# Swapping side chains on a nanobody against a winged helix-turn-helix regulator

The surface this nanobody covered was mostly helical, a mix of greasy and polar side chains bordered by loops. It belonged to a winged helix-turn-helix transcriptional regulator from Streptomyces. Every structure and every effect on binding here was predicted by computer, and none was measured.

The target sequence: MDTDFIRETLDLVGDKWSMLVIGALANGDARYSDLDTTIPALSRRTLTLTLKRLQRSGFVERTSYPEVAPRVEDSLTALGTSLLSAIQHLAAWSSDHHTEVRRQQDRYDRSAPHSTRRA

The starting nanobody: QVQLQESGGGLVQAGGSLRLSCAASERTLGNSILGWFRQAPGREREFLAQINWKTGKTYYAESVKDRTTISRDNAKNTVYLEMNNLNADDTGIYFCAAFRWIVGDPLILEGYWGQGTQVTVSS

Numbering runs sequentially along each chain, without an antibody scheme. Every swap was on the nanobody, and each design was built on and compared with the incumbent, the best so far.

## T55F

We began in CDR2, where T55 had no lasting contact with the target. With phenylalanine there, the design underperformed badly in silico. No reliable complex emerged, and the contacts did not explain why, though a bulky ring may have crowded the loop.

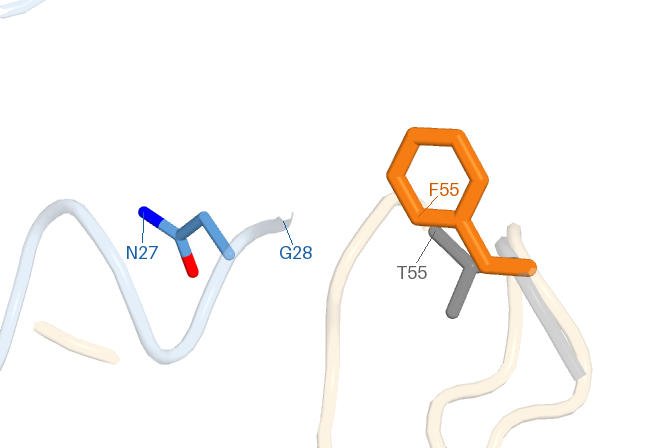
T55F overlaid on the earlier pose near target N27 and G28, with the old side chain gray, the new one orange and target residues blue. Dashes in these pictures mark polar contacts in a single prediction; the description keeps to bonds found in a majority of the models.

## F99T and W101L

In CDR3, F99 rested on the target's Q88. W101 lay against target M19, G23, A26, L84, I87 and Q88, hydrogen-bonding to Q88 and, through its backbone, to N27. The two swaps were predicted to weaken binding sharply. The pose became uncertain. Leucine has neither tryptophan's breadth nor its ring NH, a plausible cause, but F99T may have shared the blame.

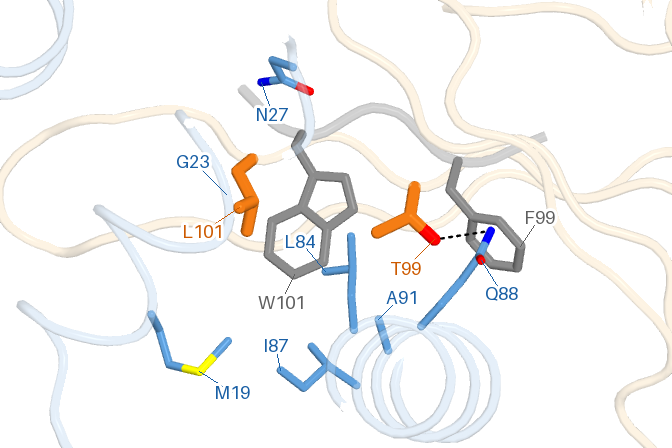
W101L and F99T with target M19, G23, N27, L84, I87 and Q88.

## V103A

Further along CDR3, V103 sat against the target's G23, A24 and T38. Alanine underperformed by a wide margin in silico, leaving no dependable pose. Valine's branches probably filled space beside those small residues that a lone methyl could not.

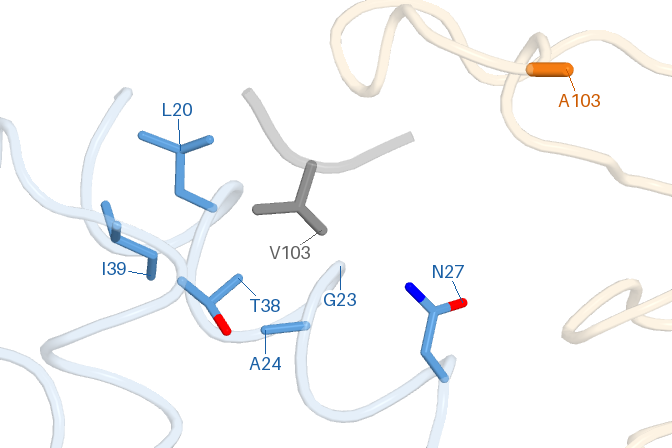
V103A overlaid on the earlier pose among target L20, G23, A24, N27, T38 and I39.

## G111L

G111, late in CDR3, made no consistent contact. Leucine was predicted to strengthen binding, and this design became the incumbent. The new side chain settled onto the target's A92, while framework W113 gained a hydrogen bond to target S95. Leucine likely covered nonpolar helix surface that glycine had left open.

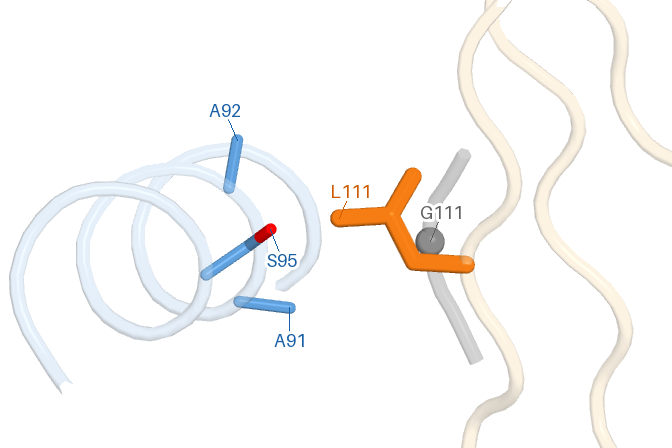
G111L beside target A91, A92 and S95.

## N52K and L107M

N52 in CDR2 hydrogen-bonded to the backbone of target A26, and L107 in CDR3 leaned on target M19 and L20. In silico, the pair fell far short of the incumbent. Yet lysine kept the bond, and methionine kept both neighbours and added target G23. The contacts left this loss unexplained.

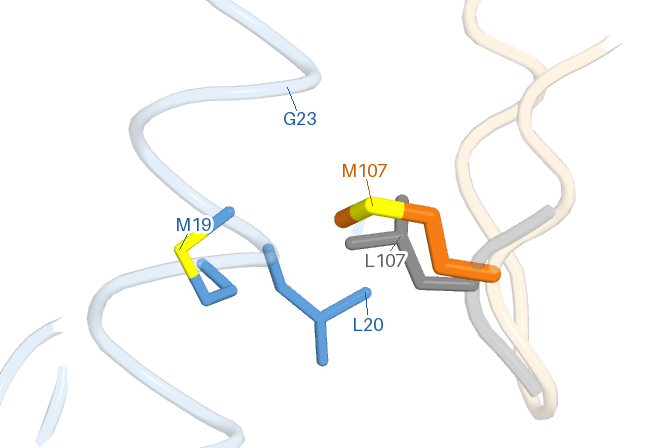
L107M with target M19, L20 and G23.

## G104S and L109K

Both sat in CDR3, G104 grazing the target's L20 and L109 lying against its Q88 and A91. Predicted binding weakened greatly, and the nanobody could not be placed with confidence. A charge on a largely nonpolar patch may have been costly, although serine could also have altered the loop.

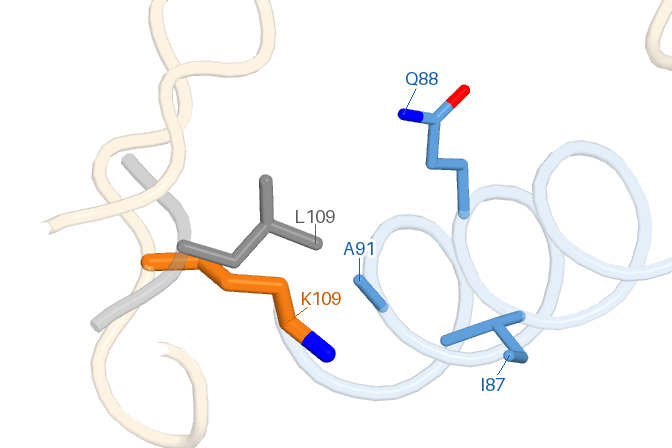
L109K near target I87, Q88 and A91.

## Y59G and L107A

Y59 in CDR2 covered target T81, S82 and S85 and hydrogen-bonded to S82, while L107 still met target M19 and L20. This design heavily underperformed the incumbent in silico. No trustworthy pose remained, perhaps because two separate patches lost their cover at once.

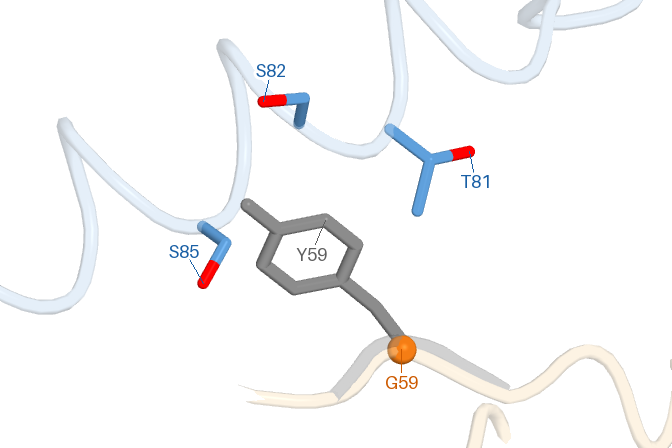
Y59G overlaid on the earlier pose beside target T81, S82 and S85.

## K57S and L107S

K57 in CDR2 reached the backbone of target L76 with a hydrogen bond, and L107 had its same greasy partners. Serine at both sites was predicted to weaken binding severely. The placement was unreliable. Serine was probably too short for the first job and too polar for the second, but the effects could not be separated.

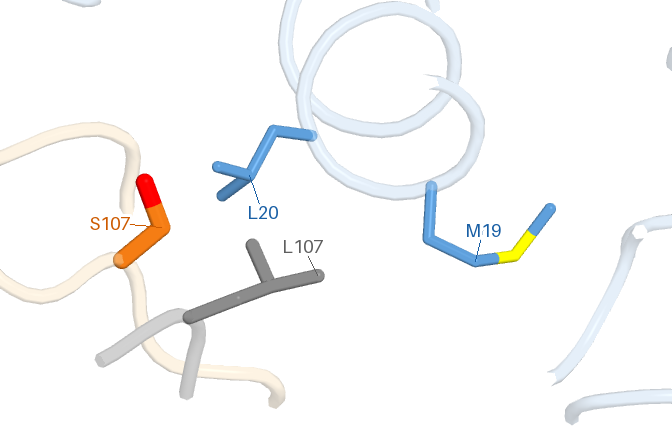
L107S near target M19 and L20.

## L107G

Here L107, on the target's M19 and L20, changed alone. Glycine underperformed in silico and made no lasting contact, suggesting that leucine's nonpolar cover was useful. The loss was milder than in the paired swaps at this position, hinting that their other halves mattered too.

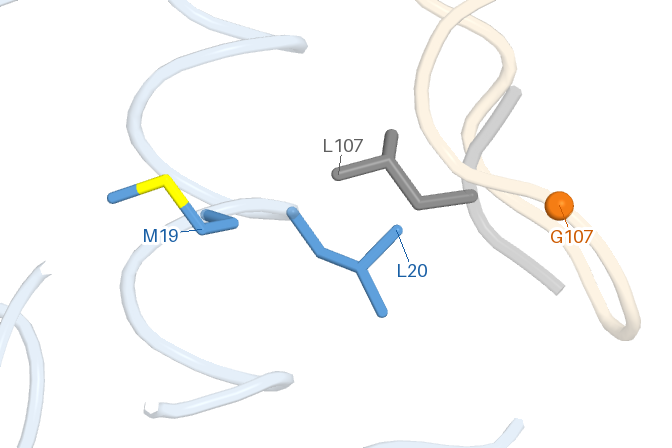
L107G beside target M19 and L20.

## Q50S

Q50 in CDR2 hydrogen-bonded to the target's S85 and Q88. Shortening it to serine weakened predicted binding. Serine only brushed S85, and target Q88 also lost its bond with W101 and its contact with L109. Glutamine's long amide arm may have held Q88 in position for them.

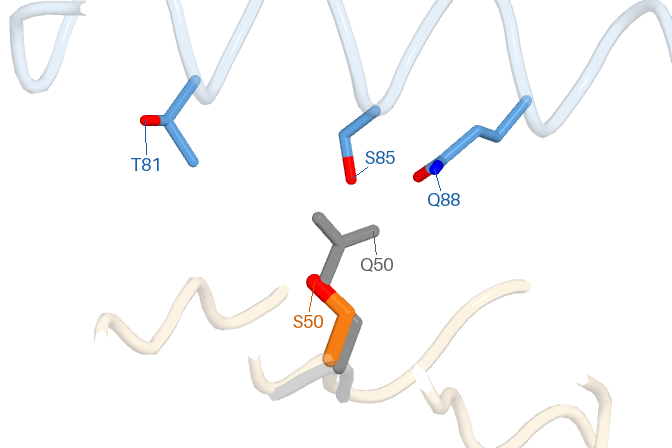
Q50S with target T81, S85 and Q88.

## N31D and R100P

N31 in CDR1 rested against the target's N27, whereas R100 in CDR3 had no regular partner. The result in silico was a steep underperformance, without a credible pose. Proline may have distorted the backbone just before W101, or the new negative charge may have been unwelcome.

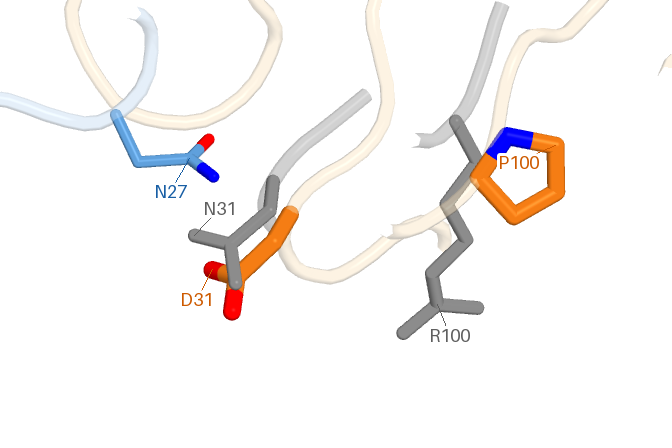
N31D and R100P with target N27.

## I33V and P106N

I33 in CDR1 skimmed target A26, L84 and Q88, and P106 in CDR3 made no stable contact. Together the swaps outperformed the incumbent in silico, and both were kept. Valine sat against Q88, and asparagine lightly met target K16 and L20. V103 gained target L20, D105 traded its salt bridge with target K16 for a bond from its own backbone, and L109 left Q88. Losing proline may have let CDR3 resettle, though neither swap was tested alone.

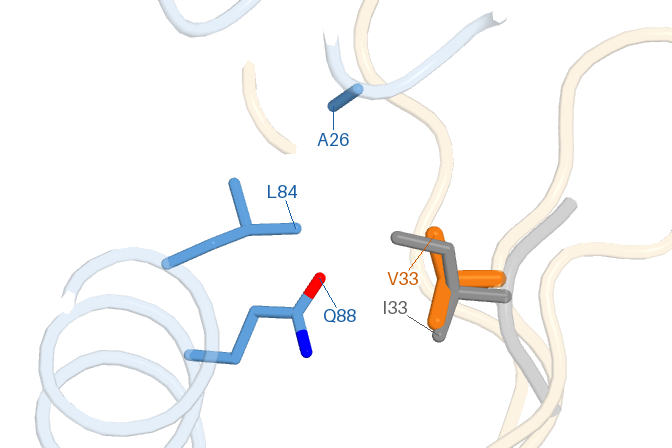
I33V beside target A26, L84 and Q88.

## N31F and K57R

N31 still touched target N27, and K57 still bonded to the backbone of target L76. These swaps were predicted to strengthen binding, giving a new incumbent. Arginine formed a salt bridge with D29 in a target loop. Phenylalanine found no steady partner, but neighbouring S32 gained a hydrogen bond to N27, while L107 let go of target L20. The charge pairing was an attractive explanation, though N31F might have helped indirectly.

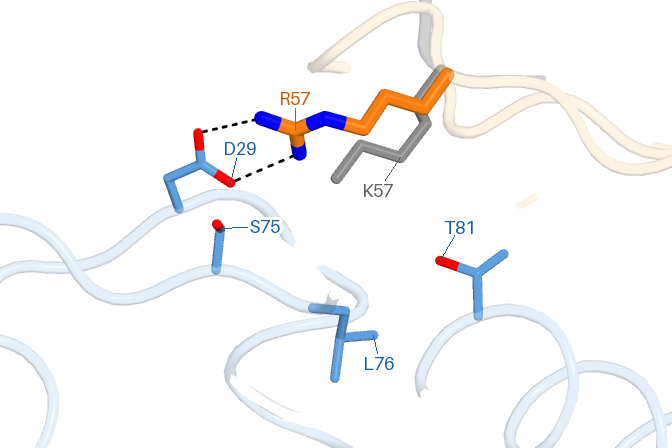
K57R with target D29, S75, L76 and T81.

## N52T and L111F

N52 held the backbone of target A26, and L111 lay on target A92. The incumbent outperformed this pair in silico. Threonine merely grazed A26. Phenylalanine reached target A92 and S95, but framework residues F37, E44 and W113 lost, respectively, a contact with A92 and hydrogen bonds to target H97 and S95. The ring may have wedged the framework away, or the lost N52 bond may have been responsible.

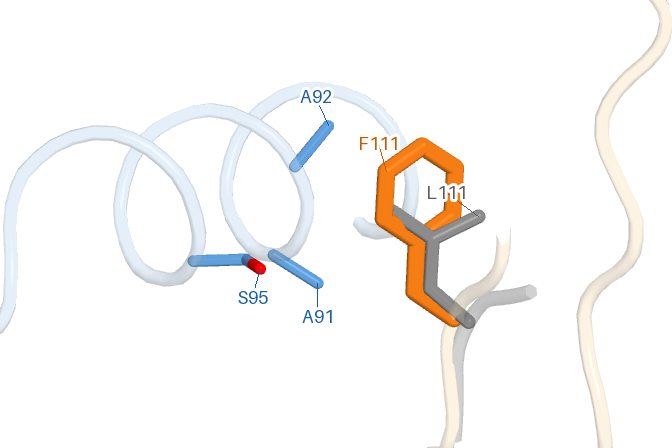
L111F beside target A91, A92 and S95.

## G104R and D105I

G104 lightly touched target L20, T38 and I39, and the backbone of D105 bonded to target K16. Predicted binding was essentially unchanged, so the incumbent stayed. Arginine brushed only L20, and V103 lost I39. Isoleucine kept the K16 bond, presumably because a backbone bond needs no particular side chain.

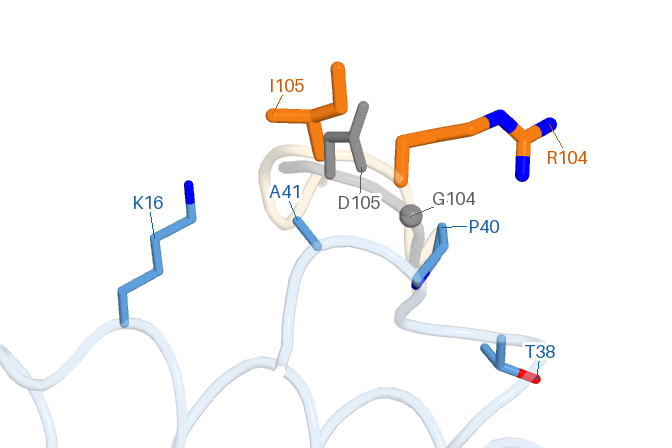
D105I and G104R with target K16, T38, P40 and A41.

## What the target wanted

The best design carried N31F, I33V, K57R, P106N and G111L. It far outperformed the start in silico, with a confidently predicted interface.

Its sequence: QVQLQESGGGLVQAGGSLRLSCAASERTLGFSVLGWFRQAPGREREFLAQINWKTGRTYYAESVKDRTTISRDNAKNTVYLEMNNLNADDTGIYFCAAFRWIVGDNLILELYWGQGTQVTVSS

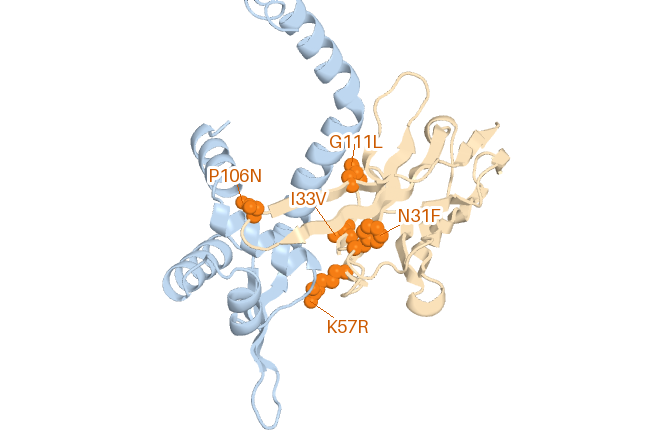
The final complex, target pale blue and nanobody pale orange, with side chains that differ from the start as orange spheres.

The predictions favored nonpolar cover for the target's helices. Single swaps supported valine at 103 over target G23 and A24, leucine at 107 on target M19, and leucine at 111 on target A92. They also supported a long polar side chain, Q50, bridging target S85 and Q88.

Paired swaps gave less certain support for a broad aromatic at 101 between target M19 and I87, rings at 59 and 99, leucine at 109, N52 at the backbone of target A26, and arginine at 57 facing target D29. Positions 104 and 105 tolerated large replacements together.

The predictions argued against trimming the side chains that carried the interface and against phenylalanine at 55. More tentatively, they disfavored lysine at 109, proline at 100 and a ring at 111.